User: The target is a DUF2922 domain-containing protein from Eubacteriales.

Target sequence: MKEKRLLMTFKNTLGNSFTITVDNPREDLQEQEIIDAMNLIKDKNIFQPKGYDIAQCVSAKVVDSTTTEYDLEV

Starting antibody Fv: VH: QVQLVQSGAEVKKPGASVKVSCKAFGYTFTSHRMHWVRQAPGQGLEWVGWISPKSGNTNYAQKFQGRVTMTRDTSISTAYMELSRLRSDDTAVYYCARMYELYPGIYYFDYWGQGTMVTVSS VL: DIQMTQSPSSVSASVGDRVTIACRASQSDPFPPNWYQQRPGKAPQLLIYATDVLASGVPSRFSGSGSGTDFTLTINSLQPEDFATYYCQQYLDGRVTFGGGTKLEIK

Predicted complex (target, then binder):
Amino acid sequence: MKEKRLLMTFKNTLGNSFTITVDNPREDLQEQEIIDAMNLIKDKNIFQPKGYDIAQCVSAKVVDSTTTEYDLEV
Amino acid sequence: QVQLVQSGAEVKKPGASVKVSCKAFGYTFTSHRMHWVRQAPGQGLEWVGWISPKSGNTNYAQKFQGRVTMTRDTSISTAYMELSRLRSDDTAVYYCARMYELYPGIYYFDYWGQGTMVTVSS
Amino acid sequence: DIQMTQSPSSVSASVGDRVTIACRASQSDPFPPNWYQQRPGKAPQLLIYATDVLASGVPSRFSGSGSGTDFTLTINSLQPEDFATYYCQQYLDGRVTFGGGTKLEIK
Repeated sequence: MKEKRLLMTFKNTLGNSFTITVDNPREDLQEQEIIDAMNLIKDKNIFQPKGYDIAQCVSAKVVDSTTTEYDLEV
Repeated sequence: QVQLVQSGAEVKKPGASVKVSCKAFGYTFTSHRMHWVRQAPGQGLEWVGWISPKSGNTNYAQKFQGRVTMTRDTSISTAYMELSRLRSDDTAVYYCARMYELYPGIYYFDYWGQGTMVTVSS
Repeated sequence: DIQMTQSPSSVSASVGDRVTIACRASQSDPFPPNWYQQRPGKAPQLLIYATDVLASGVPSRFSGSGSGTDFTLTINSLQPEDFATYYCQQYLDGRVTFGGGTKLEIK
């Protein structure tokens, strides 16, 4: 089973880091689209982790994971 | 222009299954997730789940896990939702809806099918 | 899953009135909510996305606002065609939740 996640990392006004995850992002994502999403989340400022505003867009990464399940019934 | 055309109304008995189709026109079928949303008579909207037409991956609302199966046929740009072991409270209009992604995480339903009435009665 | 509590469940108002509909999320969500309008016998239509952005063709008498867990839809100078049911909607962790709906009846 193959899963993709986009992890977007921010800092709040206290300098605490936090990550917002998007499951199953588009396979053809461009860097500018990720930047635009992060800026929208920051600029809309509707999400205040631990009660403080988002101050900085720090980084983003796409994580691919594959789960292989083994049936060990003999 | 984008259009979602659903199969016709269905009348079923309790314990049966129903399979509703949603044919997509006017866009690349594999480029957007297809969601299913139902609405019982006089009631609100209830999300059932989605399918990725590209991968076939699905995500179902907990309430429907184990009773719903979503599939698609990319050769005819058609999504399907099958609901099994029907009960009278499954009586609803079932909509397909295309999810538009403006940016990662910024989603909305921009096009809806006309709805398919499913009536479950003994 | 996130739960969306919408209030009031119904409202009766006159043409020209200002109407405000509230939606409260059970937890904070970084992804901004949307609003849909559903006229009787029709599929829902997008009204507002990303909390406060009007969908194409939506009149300026509609507006959205909110932050954290509390969001509102406002209709200024209510018109007869605004008779409909309104739903808020959130997306979190690959899952969708709708509010219970607010039926707007025009006197």

Every structure and effect on binding discussed here is computed, not measured.

What does H:I106W do, numbering sequentially along each chain, with H: for heavy, L: for light and no prefix for the target?

Model: H:Ile106, in CDR-H3, has no assignable contacts because the starting antibody cannot be placed reliably. The mutant scores far above it and becomes the incumbent. H:Trp106 lies against Ala37, Leu40 and Ile41 and hydrogen-bonds to the Ala37 backbone. The indole probably suits this helical patch by combining a broad nonpolar face with a donor.

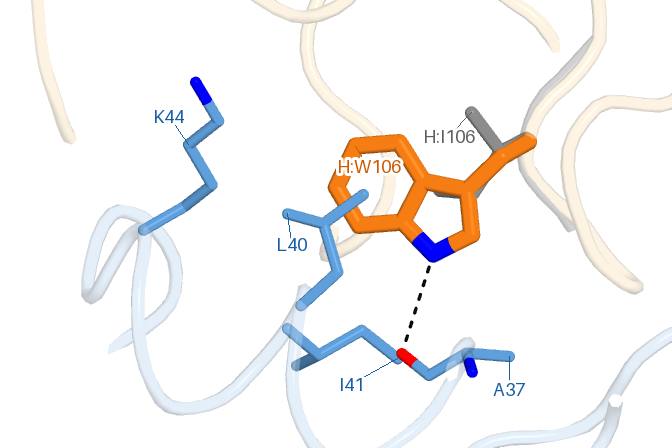
H:I106W beside Ala37, Leu40, Ile41 and Lys44, with the old side chain gray, the new one orange and target residues blue. Only one of the repeated predictions is pictured each time, with dashes for its possible hydrogen bonds; some don't hold up in repeat predictions, and the text doesn't count them.

User: What about L:F31L with L:D52I?

Model: L:Phe31 in CDR-L1 contacts Ile20, Val22 and Ile41, while L:Asp52 in CDR-L2 forms a salt bridge with Lys44. This mutant is a much poorer predicted binder, so the incumbent stays. No dependable pose emerges. Shrinking the hydrophobic side chain, removing the charge, or both could be responsible.

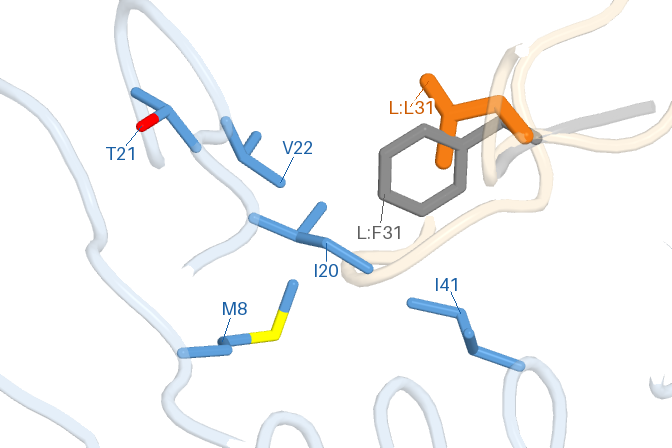
L:F31L, overlaid on the incumbent's pose, near Ile20, Val22 and Ile41.

User: And L:S28L with L:V53L?

Model: L:Ser28 in CDR-L1 rests against Phe47, and L:Val53 in CDR-L2 grazes Lys44. The mutant scores about level with the incumbent and is not kept. The leucines repeat those contacts, while framework L:Ser67 loses Ile46. The added bulk seems to find nothing new to cover.

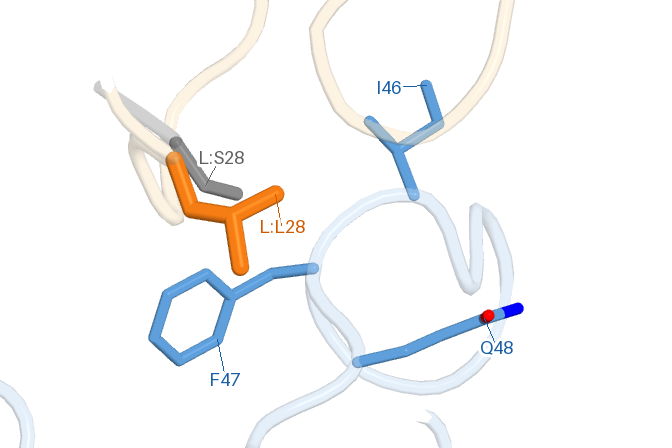
L:S28L beside Ile46, Phe47 and Gln48.

User: How does L:S28F with L:P30I fare?

Model: Both original residues touch Phe47, and L:Pro30 also meets Ile20. The pair scores far below the incumbent and is dropped. Its placement is uncertain, but losing proline may loosen CDR-L1, or phenylalanine may crowd it.

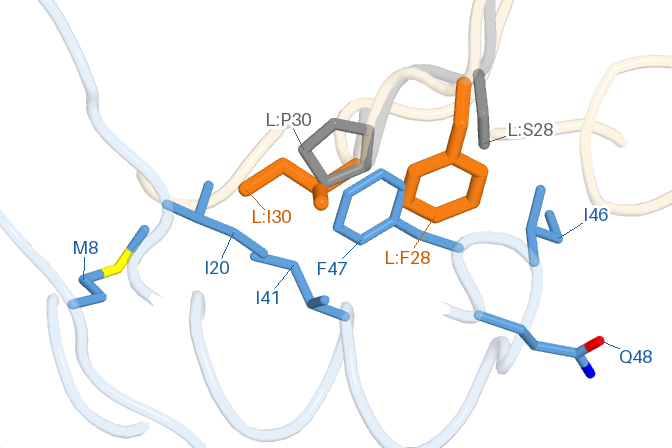
L:S28F and L:P30I, overlaid on the incumbent's pose, near Ile20 and Phe47.

User: What happens with L:D29T and L:A50G?

Model: L:Asp29 in CDR-L1 only brushes Phe47, as L:Ala50 in CDR-L2 does Lys44. The mutant is expected to be a much weaker binder and is set aside. It has no reliable pose, which such marginal contacts do not explain.

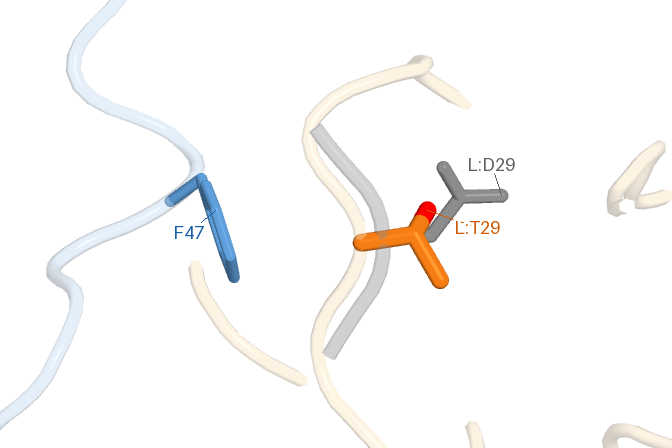
L:D29T beside Phe47.

User: What about L:D29I with L:D93G?

Model: L:Asp29 skims Phe47, and L:Asp93 in CDR-L3 sits near the similarly charged Asp23. This is a better predicted binder and the new incumbent. L:Gly93 hydrogen-bonds through its backbone to Asp23, L:Ile29 lightly touches Ile46 and Phe47, and L:Thr51 eases away from Ile46. Trading repulsion for a hydrogen bond is a plausible reason, though either mutation may contribute.

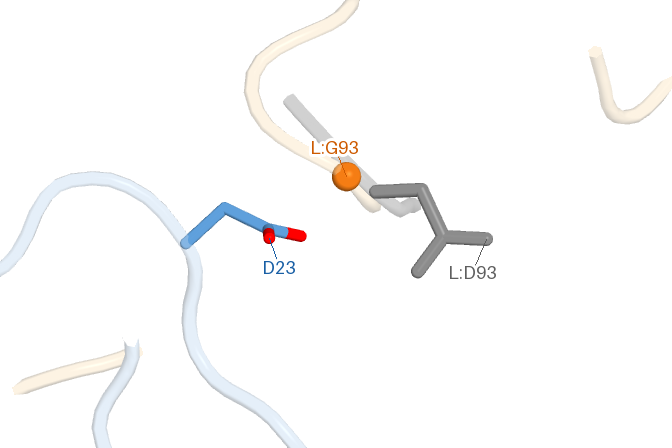
L:D93G beside Asp23.

User: And H:W50T with H:P104M?

Model: H:Trp50 in CDR-H2 leans on Asn24, while H:Pro104 in CDR-H3 nestles among Leu6, Leu29, Glu33 and Ala37. The mutant scores far below the incumbent, which stays. It cannot be placed with confidence, perhaps because it gives up both an aromatic surface and a ring that constrains the loop.

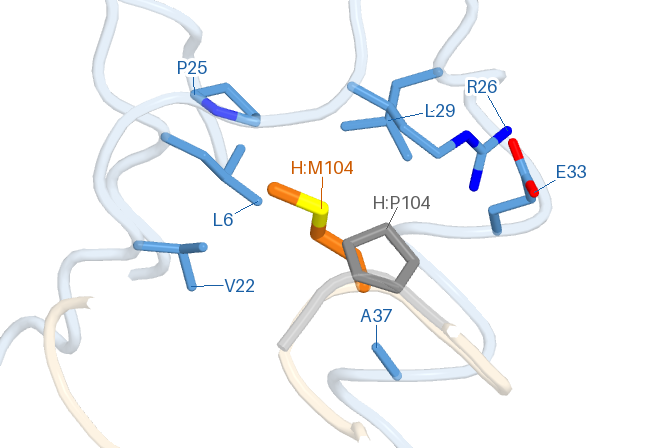
H:P104M among Leu6, Leu29, Glu33 and Ala37.

User: What do L:T51L and L:V53D do?

Model: In CDR-L2, L:Thr51 just reaches Ile46, and L:Val53 just reaches Lys44. The mutant is expected to be a stronger binder, and both mutations carry forward. L:Leu51 packs against Lys44 and Ile46, while L:Asp53 joins L:Asp52 in pairing with Lys44. Lysine offers a hydrocarbon stem and a positive tip, so both the packing and the charge may help.

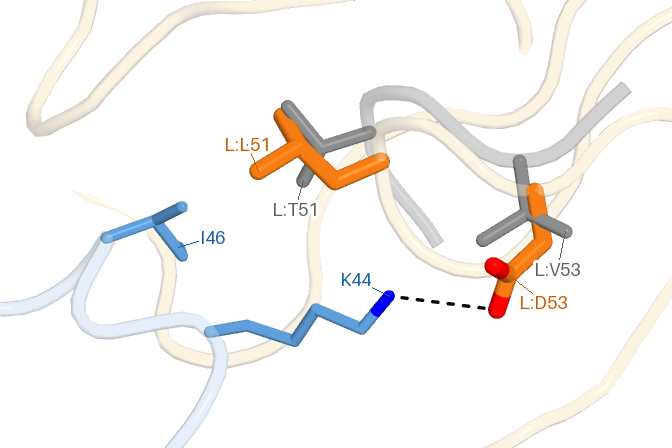
L:T51L and L:V53D beside Lys44 and Ile46.

User: How about H:E101W with L:D52F?

Model: H:Glu101 in CDR-H3 lies against Arg26 and forms a salt bridge with it, although the negative Glu33 is close. L:Asp52 pairs with Lys44. The result is a much poorer predicted binder and is discarded.

The pose shifts. H:Trp101 contacts Arg26 and makes a backbone hydrogen bond to it, and L:Phe52 meets Ile46. H:Leu102 and H:Tyr103 gain contact with Glu33, but H:Arg33 and H:Trp50 lose Asn24. The new contacts apparently cannot make up for the salt bridges and the hold on that loop.

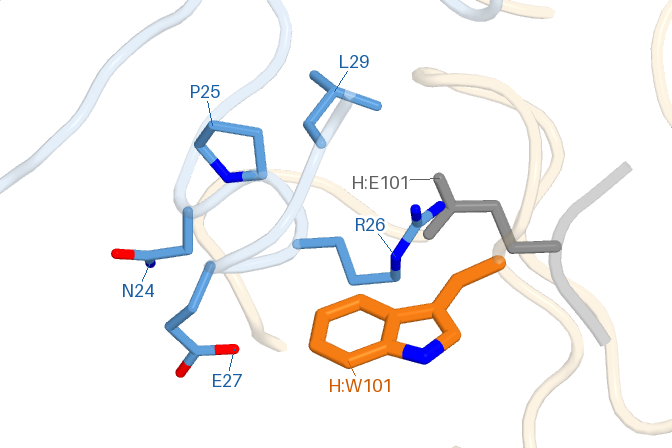
H:E101W near Asn24, Arg26 and Leu29.

User: What does L:S28N do alone?

Model: L:Ser28 sits against Phe47. Predicted binding is essentially unchanged, so serine stays. Asparagine makes the same contact, suggesting that it does not depend on serine in particular.

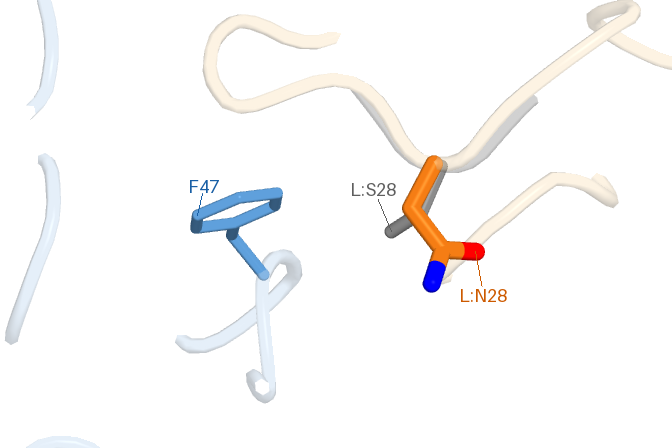
L:S28N beside Phe47.

User: And H:W106I with H:Y107E?

Model: H:Trp106 covers Ala37, Leu40 and Ile41 and bonds to the Ala37 backbone, while H:Tyr107 grazes Val22 and Asp23. The mutant scores below the incumbent and is not kept. H:Ile106 retains only Leu40, and H:Glu107 has no stable partner, although L:Phe31 gains Met8 and L:Pro32 gains Leu40. Losing the indole probably matters, but an acid near Asp23 could too.

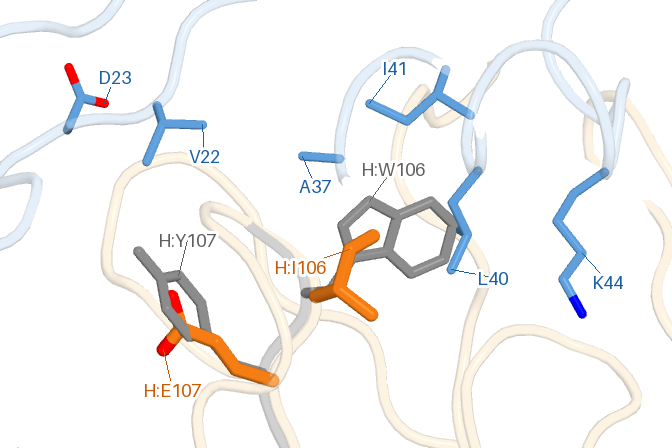
H:W106I and H:Y107E with Val22, Asp23, Ala37, Leu40 and Ile41.

User: What about H:P104L with L:S28W?

Model: H:Pro104 fits against Leu6, Leu29, Glu33 and Ala37, and L:Ser28 against Phe47. A much weaker binder is expected, so the incumbent holds. H:Leu104 exchanges Ala37 for Ile34, and L:Trp28 reaches Phe47 and Pro49. H:Trp106 loses both its packing and its hydrogen bond at Ala37. Leucine may be unseating CDR-H3, though its effect is not isolated.

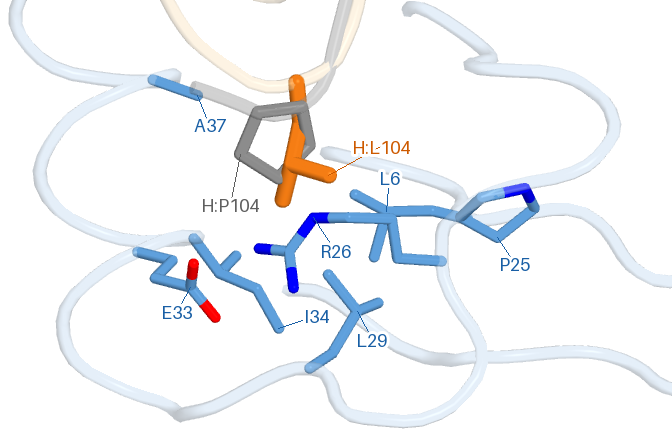
H:P104L among Leu6, Leu29, Glu33, Ile34 and Ala37.

User: How does H:W106M with L:P32L compare?

Model: H:Trp106 has its helix contacts and hydrogen bond, and L:Pro32 in CDR-L1 touches Ile46. This mutant scores far below the incumbent and is dropped. H:Met106 covers the same residues without the hydrogen bond, and L:Leu32 contacts Leu40, Lys44 and Ile46. L:Ser67 trades Ile46 for a hydrogen bond to Gln48, and H:Trp50 loses Asn24. The missing donor or an altered loop shape may outweigh the added packing.

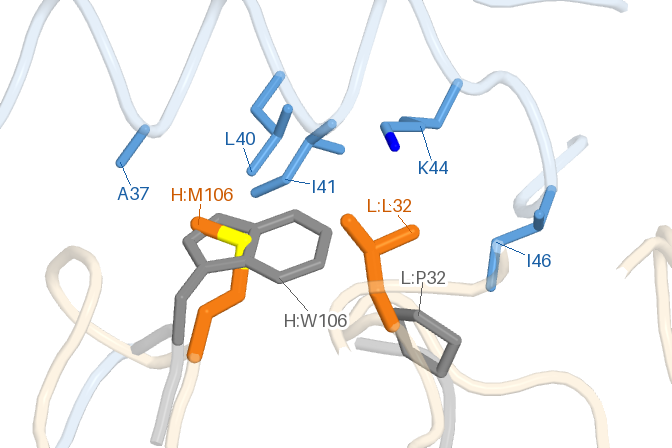
H:W106M and L:P32L with Ala37, Leu40, Ile41, Lys44 and Ile46.

User: What happens with H:R33L and H:W106S?

Model: H:Arg33 in CDR-H1 hydrogen-bonds to the Asn24 backbone, and H:Trp106 holds the helix around Ala37. The mutant is a far poorer predicted binder and is set aside. Neither replacement keeps a steady contact, and H:Trp50 loses Asn24, though L:Phe31 gains Met8. Both new side chains are probably too short, and leucine's cannot donate a hydrogen bond.

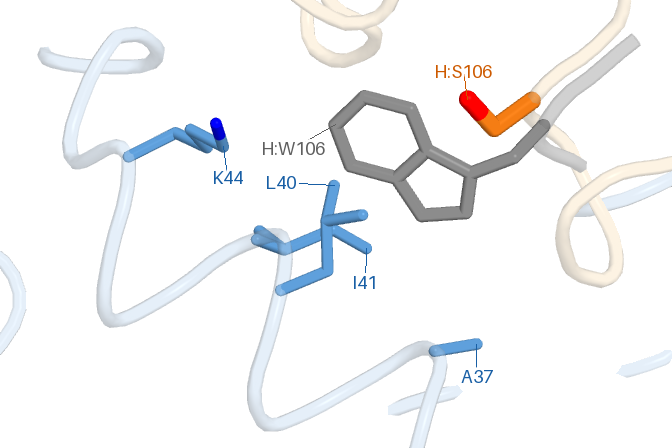
H:W106S beside Ala37, Leu40, Ile41 and Lys44.

User: And H:E101G with H:Y107E?

Model: H:Glu101 pairs with Arg26 near Glu33, and H:Tyr107 brushes Val22 and Asp23. The mutant is expected to be a weaker binder, so neither mutation is kept. H:Gly101 scarcely reaches Arg26, and H:Glu107 makes no lasting contact. H:Leu102 gains a backbone hydrogen bond to Arg26 and H:Tyr103 meets Glu33, but these seem not to offset the lost salt bridge, the replaced tyrosine, or both.

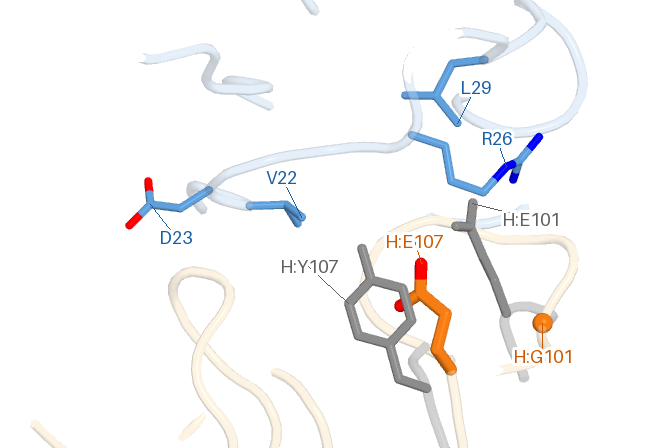
H:E101G and H:Y107E with Val22, Asp23, Arg26 and Leu29.

User: What does H:G105V do?

Model: H:Gly105 in CDR-H3 makes only glancing contact with Val22. The mutant scores far below the incumbent and is not adopted. No trustworthy pose remains. Valine may lack room here, or the loop may need backbone angles that favor glycine.

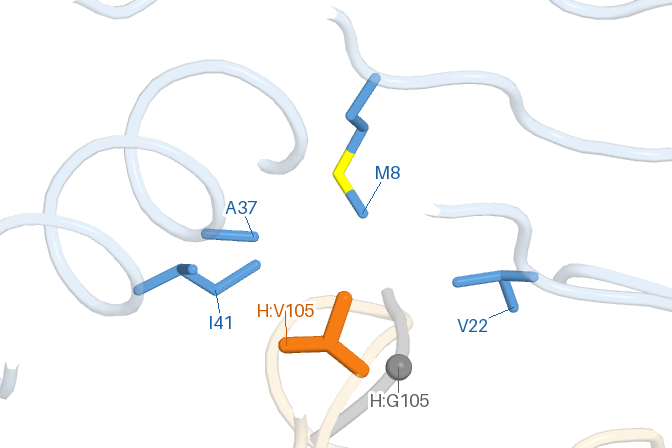
H:G105V near Met8, Val22, Ala37 and Ile41.

User: Which design ranks highest overall?

Model: The incumbent carrying H:I106W, L:D29I, L:T51L, L:V53D and L:D93G. It is a far better predicted binder than the start, with a confidently modelled interface.

Its sequence: VH: QVQLVQSGAEVKKPGASVKVSCKAFGYTFTSHRMHWVRQAPGQGLEWVGWISPKSGNTNYAQKFQGRVTMTRDTSISTAYMELSRLRSDDTAVYYCARMYELYPGWYYFDYWGQGTMVTVSS VL: DIQMTQSPSSVSASVGDRVTIACRASQSIPFPPNWYQQRPGKAPQLLIYALDDLASGVPSRFSGSGSGTDFTLTINSLQPEDFATYYCQQYLGGRVTFGGGTKLEIK

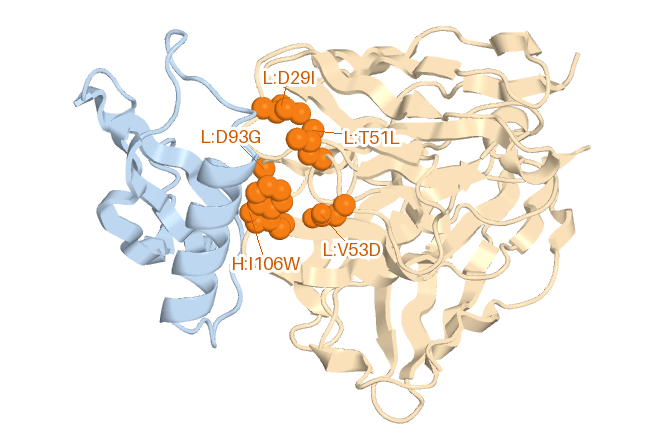
The whole final complex, with the target pale blue, the binder pale orange and side chains that differ from the start as orange spheres.

User: What does this target want from a binder?

Model: The predictions favor tryptophan at H:106, covering Ala37, Leu40 and Ile41 and hydrogen-bonding to the helix backbone, with glycine beside it at H:105. Single mutations support those two preferences. The rest are inferred mostly from paired mutations and modelled contacts.

Nonpolar side chains are favored on the surrounding hydrophobic surface: H:Pro104 against Leu6 and Leu29, L:Pro30 and L:Phe31 around Ile20, and L:Pro32 and L:Leu51 against Ile46, which the light-chain framework also contacts. H:Tyr103 adds an aromatic ring along the helix.

At the polar sites, the predictions favor acids facing the target's bases, with H:Glu101 at Arg26 and L:Asp52 and L:Asp53 at Lys44. They also favor an uncharged L:Gly93 by Asp23, and the donor H:Arg33 and aromatic H:Trp50 at Asn24. L:28 accepts serine or asparagine about equally.

They argue against placing acids near Asp23, exchanging salt bridges for hydrophobic bulk, and replacing the interface prolines or H:Gly105 with larger side chains.